# Tuning a minibinder against stage V sporulation protein S

Stage V sporulation protein S is a small bacterial protein. The site considered here combines one face of a helix with a neighboring strand and nearby loops, offering a hydrophobic patch with polar edges.

The target sequence, which may be one domain of the protein: MEVLKVSAQSQPKMVAGALAAILRGKSTAELQAVGAAAVNQAIKAIAITRGFVAPNGIDIVTVPAFSSINIDGEERTAIKFLVEPR

The starting design, a 94-residue minibinder: SSEEIIALARELVRVIRNSPEEKEKAREVAEEIINAMVDGDPEKLIEILERLAERLSGKAGELLKKILEKLREMEGPEIVLADVAGMIIEIAAN

Predicted structure:
């Protein structure tokens, strides 16, 4: 499983390119996002990925969940998006 | 041209896929490649691929060095660079 740490500055199309490559390689991915802007970029990336992998016959689902992550020694609440082929 | 680079990248992927040792070397840097793509950092991505090129043996190492040389000669290489990186992630994840 690959972990993608998405930020407010991430470009959804570039994140989608990485996510699509992971899925074509028959693996799974988890996107991690802290804050509303990062969450927005992560969801957009997942939406774009659907178009990138559809020609390969890959259909994806995502399961969002709360997560705790450590940034500079402090725990922060994040949202993680598990992305899988169905 | 971008077509030449993609053709070299397809051959590189073929060579790596047929070698468990080279595939493991690609797998060892896959997380760094993914992070550089997520951050949109083409200079970091080039640095990672240069390191991989030094670690790959034989034809695989030669092909990646040639790809990187051609990318440096190219004006506006970012899209082609991302395509090459994606091909490496794909074989590393498999």
């Amino acid at each position: 499983m690959e972990v993608l740490k998405v930020s407010a500055q991430s470009q959804p199309k570039m994140v989608a390119g990485a996510l699509a490559a992971i899925l074509r390689g028959k693996s799974t991915a988890e996107l991690q996002a802290v804050g509303a802007a990062a969450v927005n970029q992560a969801i957009k990336a997942i939406a774009i990925t659907r178009g990138f992998v559809a020609p390969n016959g890959i259909d994806i689902v995502t399961v969002p969940a709360f997560s705790s992550i450590n940034i500079d020694g402090e725990e922060r609440t994040a949202i993680k998006f598990l992305v899988e082929p169905r | 041209s971008s077509e030449e680079i993609i053709a070299l990248a397809r051959e590189l992927v073929r060579v790596i896929r047929n070698s468990p040792e080279e595939k493991e070397k690609a797998r060892e840097v896959a997380e760094e490649i993914i992070n550089a793509m997520v951050d949109g950092d083409p200079e970091k991505l080039i640095e990672i691929l240069e390191r991989l090129a030094e670690r790959l043996s034989g034809k695989a190492g030669e092909l990646l060095k040639k790809i990187l040389e051609k990318l440096r000669e190219m004006e506006g290489p970012e899209i082609v660079l991302a395509d090459v990186a994606g091909m490496i992630i794909e074989i590393a994840a498999n």

Two binder helices meet the site. On helix 2, I34 rests against target E2, L4 and I22, M37 against target A18, and V38 against target L4 and V15. On helix 5, A82 meets target M14, I89 covers target A21 and I22, and E90 lies against target R24. Binder A93 and the loop residue N94 both reach target G25.

Every structure and binding outcome here comes from calculation, not experiment. Each mutation is made in the binder and judged against the working design, meaning the best version so far.

## Design 1: M37->W and E90->F

Q: What happens with an aromatic residue on each contact helix?

A: The pair is predicted to impair binding. M37 originally touches target A18, and E90 target R24, but the mutant cannot be placed reliably. Either ring might be a poor fit. The starting sequence remains the working design.

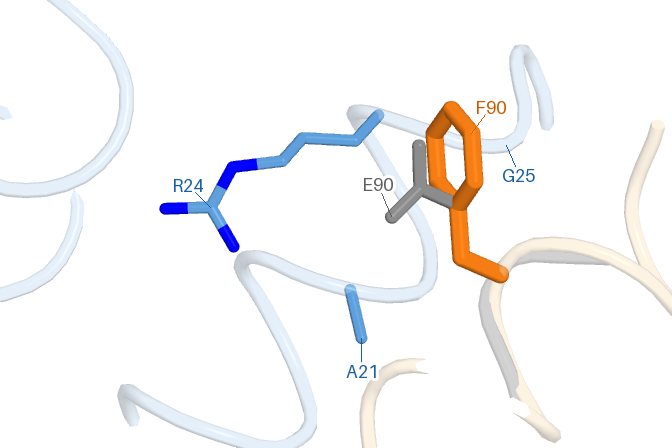
E90->F, overlaid on the earlier design's pose, with the old side chain gray, the new one orange and target A21, R24 and G25 blue. Only one of the repeated predictions is pictured each time, with dashes for its possible hydrogen bonds; only those that persist from model to model count as bonds in the text.

## Design 2: E90->F

Q: How does E90->F fare alone?

A: The calculation disfavors it. Glutamate offers a negative charge beside target R24, whereas phenylalanine offers none and leaves the binding geometry uncertain. Losing that charge match is a plausible cost, and E90 stays.

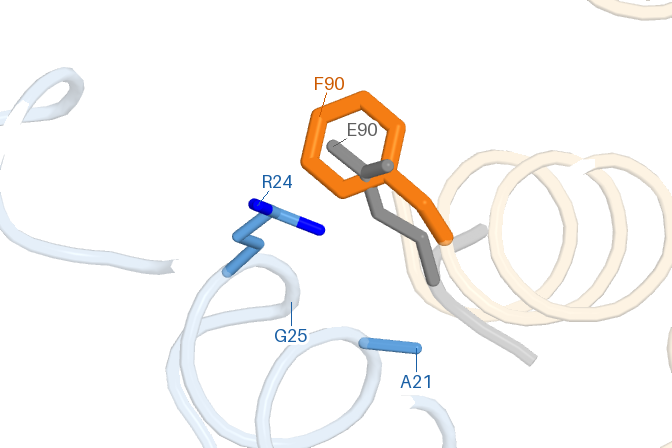
E90->F beside target A21, R24 and G25.

## Design 3: E90->Y and A93->Q

Q: What about tyrosine and glutamine near the end of helix 5?

A: Predicted binding is impaired. The old residues meet target R24 and G25, while the new ones have no dependable placement. Tyrosine also removes the negative charge, although the larger residue at 93 could contribute. Neither is kept.

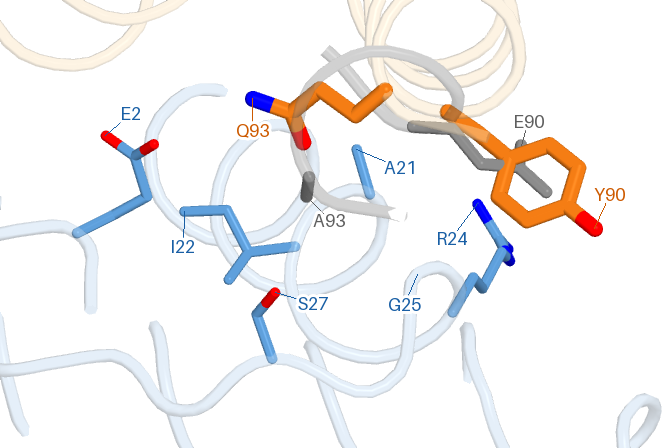
E90->Y and A93->Q near target I22, R24, G25 and S27.

## Design 4: V38->T

Q: Does threonine suit this spot on helix 2?

A: It is disfavored by the calculation. V38 nestles against target L4 and V15 and makes a backbone hydrogen bond to target S10. Threonine has nearly the same shape, yet no clear binding mode emerges. Its hydroxyl is probably costly to bury among hydrophobic neighbors, and valine stays.

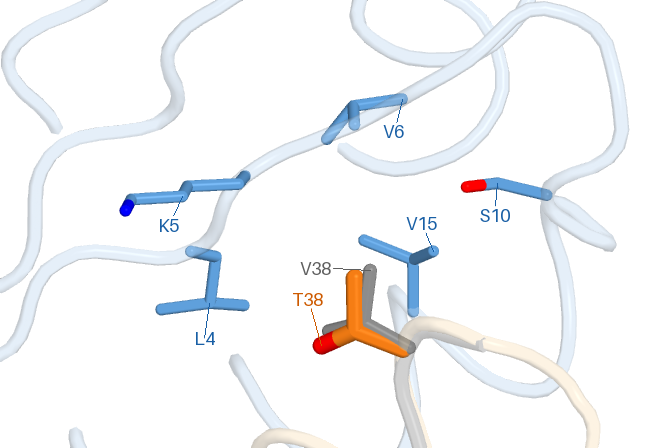
V38->T among target L4, V6, S10 and V15.

## Design 5: I34->K and G86->Q

Q: How does the interface respond to two long polar side chains?

A: This combination is predicted to impair binding and is dropped. I34 spans target E2, L4 and I22, while G86 on helix 5 only grazes target A21. The mutant's position is unresolved. Lysine may bring charge into a hydrophobic contact, or glutamine may crowd the target helix.

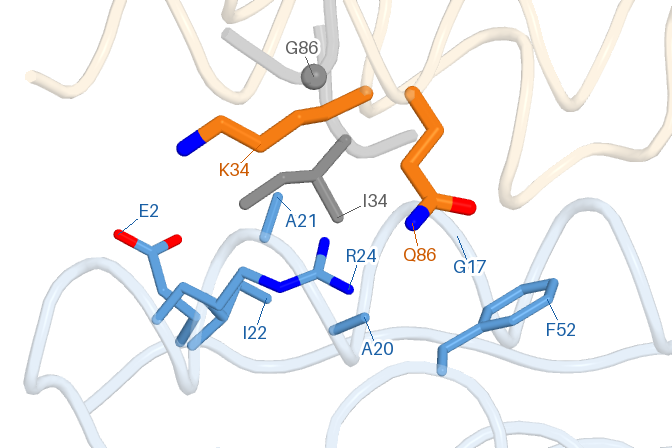
I34->K and G86->Q with target residues including E2, G17, A21 and I22.

## Design 6: V38->N and I89->F

Q: What if position 38 turns polar and position 89 aromatic?

A: The calculation disfavors the pair, so the starting design stands. V38 normally meets target L4 and V15, and I89 target A21 and I22, but the mutant yields no trustworthy complex. Asparagine may share threonine's polarity problem, though its effect cannot be separated from the ring's.

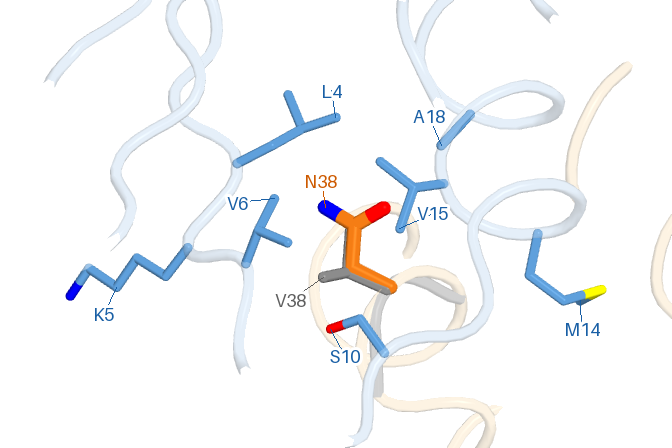
V38->N, overlaid on the earlier design's pose, near target L4, V6, S10 and V15.

## Design 7: A30->K

Q: What does lysine do one turn before I34 on helix 2?

A: It is predicted to improve binding greatly. Alanine has no consistent partner, whereas K30 lies along target E2 and forms a salt bridge with it. Lysine's reach and positive charge likely explain the gain. Elsewhere, I89 picks up target A18 and A93 eases away from target G25. This becomes the working design.

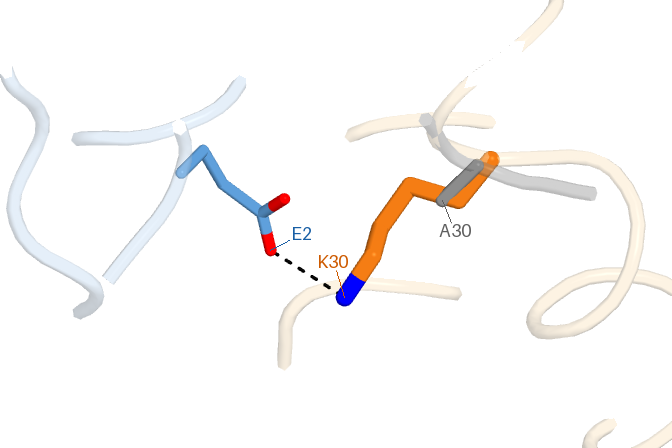
A30->K beside target E2.

## Design 8: I89->S

Q: How does a small polar residue fare at 89 on helix 5?

A: Serine is strongly disfavored by the calculation. I89 now covers target A18, A21 and I22, and with serine the binder has no well-defined seat. Serine seems too short and too polar for that nonpolar surface. Isoleucine is retained.

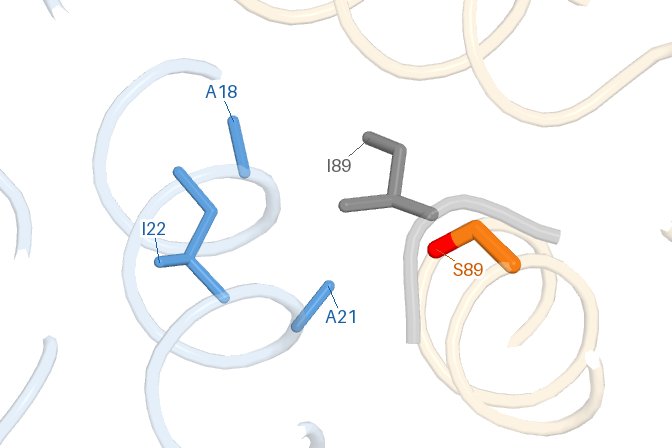
I89->S facing target A18, A21 and I22.

## Design 9: I89->Y

Q: And a large aromatic residue at the same position?

A: Predicted binding is severely impaired, so I89 stays. Tyrosine still touches target A21 and I22 but loses A18. Binder I34 gains target A18 and binder I79 gains target K13, while K30 and I34 both leave target E2, breaking the salt bridge. The ring appears to shift the binder across the site.

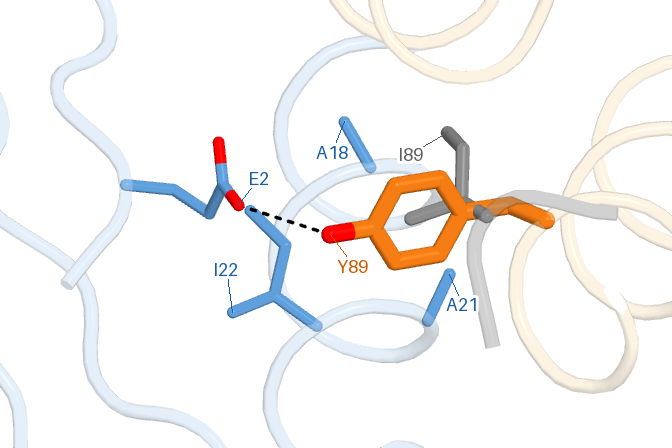
I89->Y with target E2, A18, A21 and I22.

## Design 10: V38->A and E90->Y

Q: What comes of trimming position 38 while adding a ring at 90?

A: The calculation strongly disfavors this, and neither mutation is kept. In the working design, V38 touches target L4 and V6, and E90 target R24. The mutant's arrangement is too uncertain to read. Lost hydrophobic bulk, lost charge or both could be responsible.

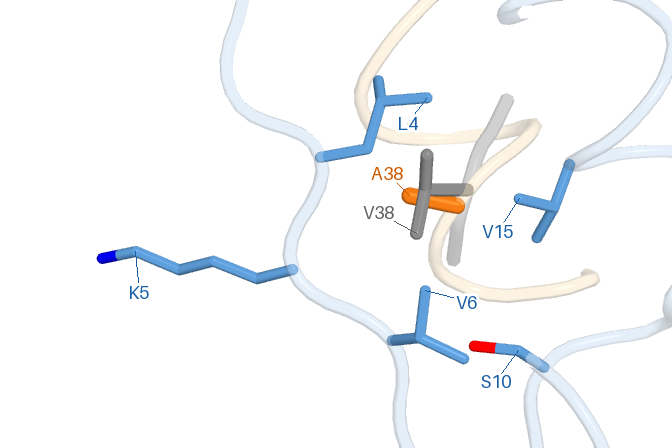
V38->A near target L4, V6, S10 and V15.

## Design 11: K30->H

Q: How does histidine compare with lysine opposite target E2?

A: It is predicted to impair binding sharply. H30 still touches target E2, but a hydrogen bond replaces the salt bridge, and I89 loses target A18. Histidine is shorter and mostly uncharged at neutral pH, which suggests that a polar contact alone is insufficient here. K30 remains.

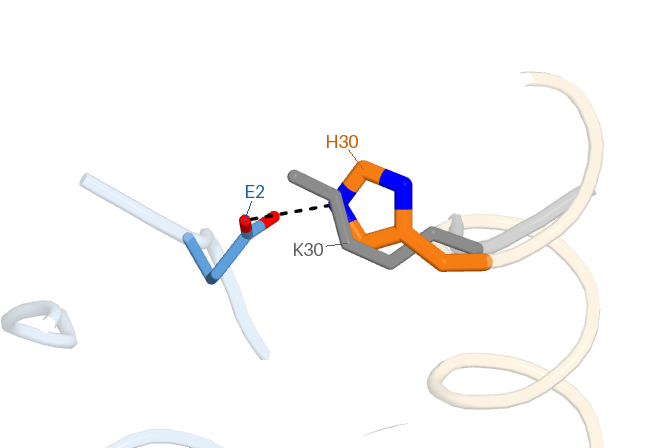
K30->H beside target E2.

## Design 12: N35->Q

Q: Does lengthening an amide side chain on helix 2 matter?

A: Yes, the calculation favors it. N35 only brushes target V3, whereas Q35 rests against target K5 and hydrogen bonds to its backbone. The extra methylene apparently brings the amide within reach of the strand. Q35 joins K30 in the working design.

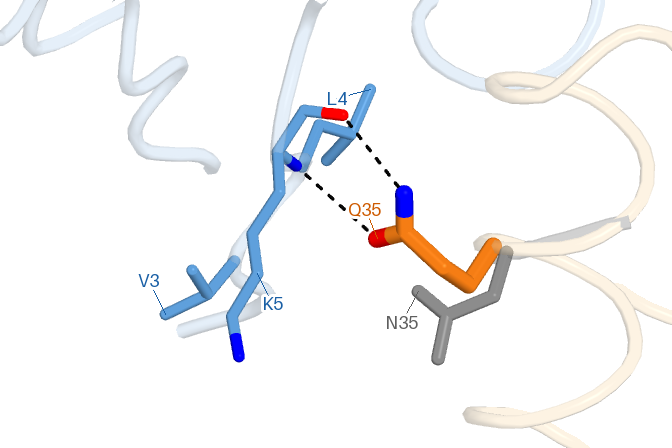
N35->Q along target V3, L4 and K5.

## Design 13: E31->Q

Q: What follows from neutralizing a glutamate on helix 2?

A: Predicted binding is essentially unchanged. E31 sits near the like charge of target E2, and glutamine removes that pairing while hydrogen bonding to the backbone of target V3. This looks helpful, so the contacts do not explain the flat result. The working design keeps E31.

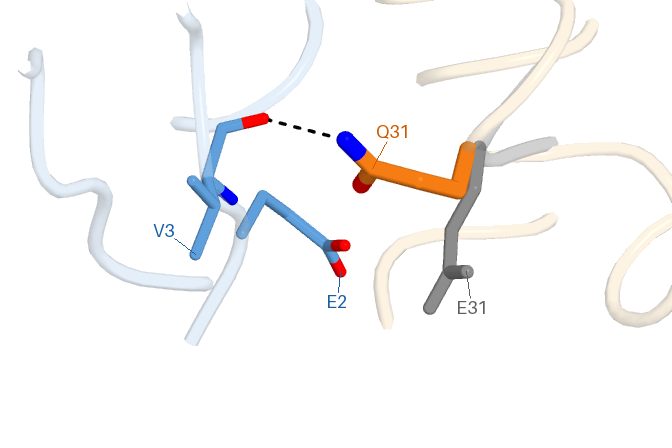
E31->Q near target E2 and V3.

## Design 14: Q35->D

Q: Does an acidic residue suit the position next to target K5?

A: Aspartate is predicted to impair binding greatly. Both the packing and the hydrogen bond with target K5 disappear, leaving a glancing touch on target V3. Like asparagine, aspartate is probably too short, and its charged side chain cannot donate a hydrogen bond. Q35 stays.

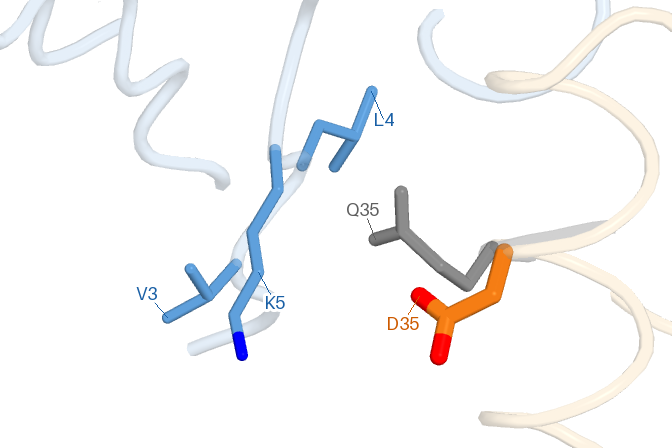
Q35->D along target V3, L4 and K5.

## Design 15: K30->A and V38->A

Q: What happens with two alanines on helix 2?

A: The pair is heavily disfavored by the calculation and set aside. It removes the lysine that pairs with target E2 and the valine that meets target L4 and V6, and no convincing complex results. Design 7 suggests that losing K30 is costly in itself, while the share due to V38->A is unknown.

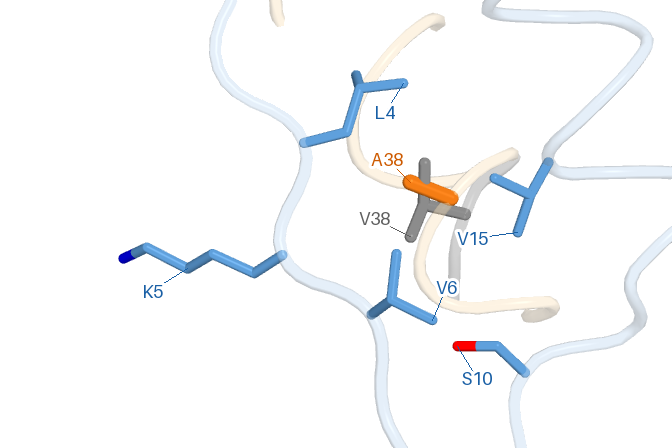
V38->A beside target L4, V6, S10 and V15.

## Design 16: P42->L and I79->E

Q: What about leucine on helix 3 together with glutamate on helix 5?

A: Together they are predicted to improve binding. Neither old residue has a persistent target contact. E79 now forms a salt bridge with target K13, while L42 just grazes target M14. The charge pair is a plausible contributor, but replacing proline could also steady helix 3, so neither gets sole credit. Both enter the working design.

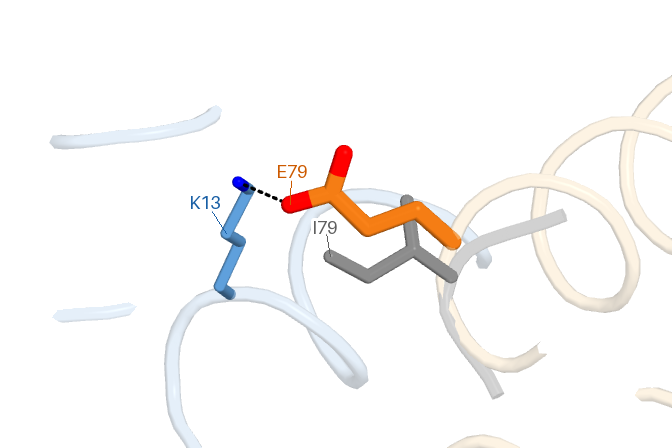
I79->E beside target K13.

## Design 17: I89->T

Q: How does threonine, branched like isoleucine, do at 89?

A: The calculation strongly disfavors it. Of target A18, A21 and I22, threonine reaches only A21, and binder M37 also loses target M14. Branching evidently cannot make up for lost nonpolar bulk. I89 is kept.

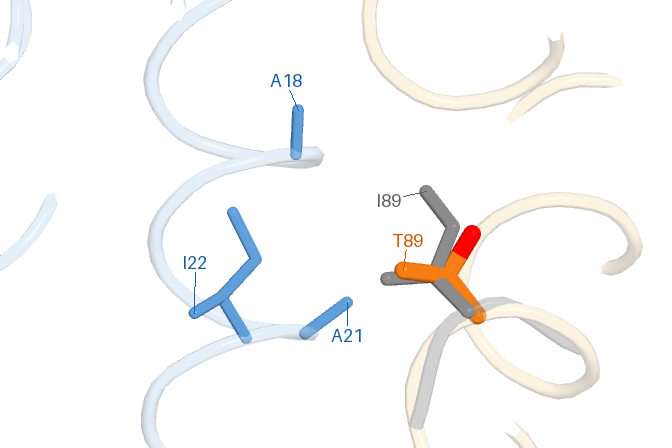
I89->T facing target A18, A21 and I22.

## Design 18: E79->Q and A93->L

Q: What if helix 5 loses a charge at one end and gains bulk at the other?

A: The prediction is about level. Q79 hydrogen bonds to target K13 in place of the salt bridge. L93 settles against target I22, G25 and S27, which alanine only skims, but I89 loses target A18 and I22. Gains and losses may cancel, or both mutations may matter little. The working design is unchanged.

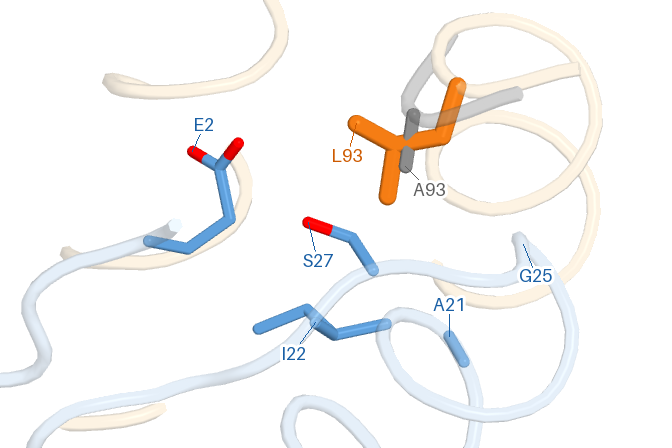
A93->L near target I22, G25 and S27.

## Design 19: L42->I

Q: Does moving the side-chain branch at 42 make a difference?

A: Predicted binding stays about the same. Both isomers make only slight contact with target M14, so their shapes probably matter little to the interface. L42 remains.

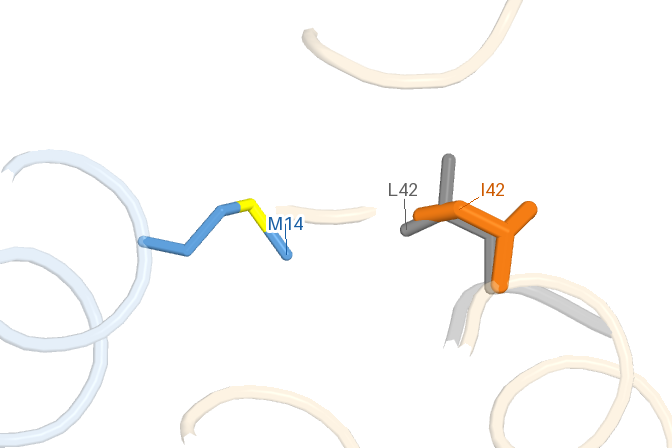
L42->I near target M14.

## The final design: A30->K, N35->Q, P42->L and I79->E

Design 16 is the best overall. Its interface is modelled with confidence, and it is predicted to bind far better than the starting design.

Its sequence: SSEEIIALARELVRVIRNSPEEKEKAREVKEEIIQAMVDGDLEKLIEILERLAERLSGKAGELLKKILEKLREMEGPEEVLADVAGMIIEIAAN

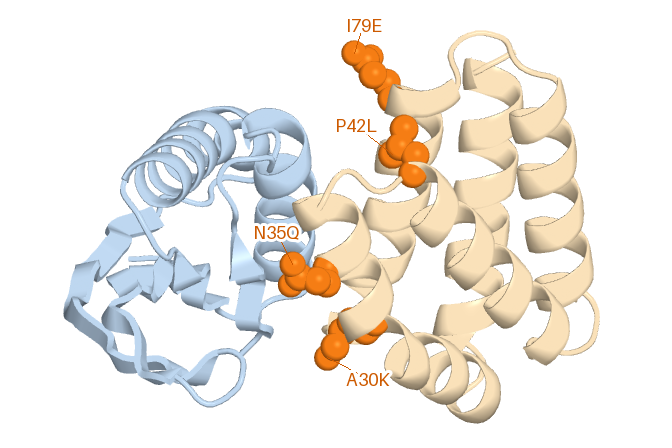
The final complex, with the target pale blue, the binder pale orange and side chains that differ from the start as orange spheres.

## What this target wants from a binder

The predictions favor a hydrophobic center built from medium-sized side chains. In the final model, binder I34 and V38 together cover target L4, V6, V15 and I22, while binder M37 and A82 meet the target helix around M14. Binder I89, against target A18, A21 and I22, is the clearest case: serine, threonine and tyrosine are each strongly disfavored.

Around that center, the calculation favors polar side chains with suitable reach and charge. Lysine at binder position 30, paired with target E2, gives the largest predicted gain, and glutamine at 35 reaches the backbone of target K5. Binder E79 beside target K13 is favored together with L42, though its charge is not shown to be essential. Binder E90 beside target R24 is preferred to phenylalanine.

The predictions argue against polarity at binder position 38, short side chains at 35, alanine or histidine at 30, and aromatic rings at 89 or 90. Extra contacts, as at 31 and 93, do not always bring a predicted gain. The favored designs keep the hydrophobic center intact and add well-matched polar partners at its edges.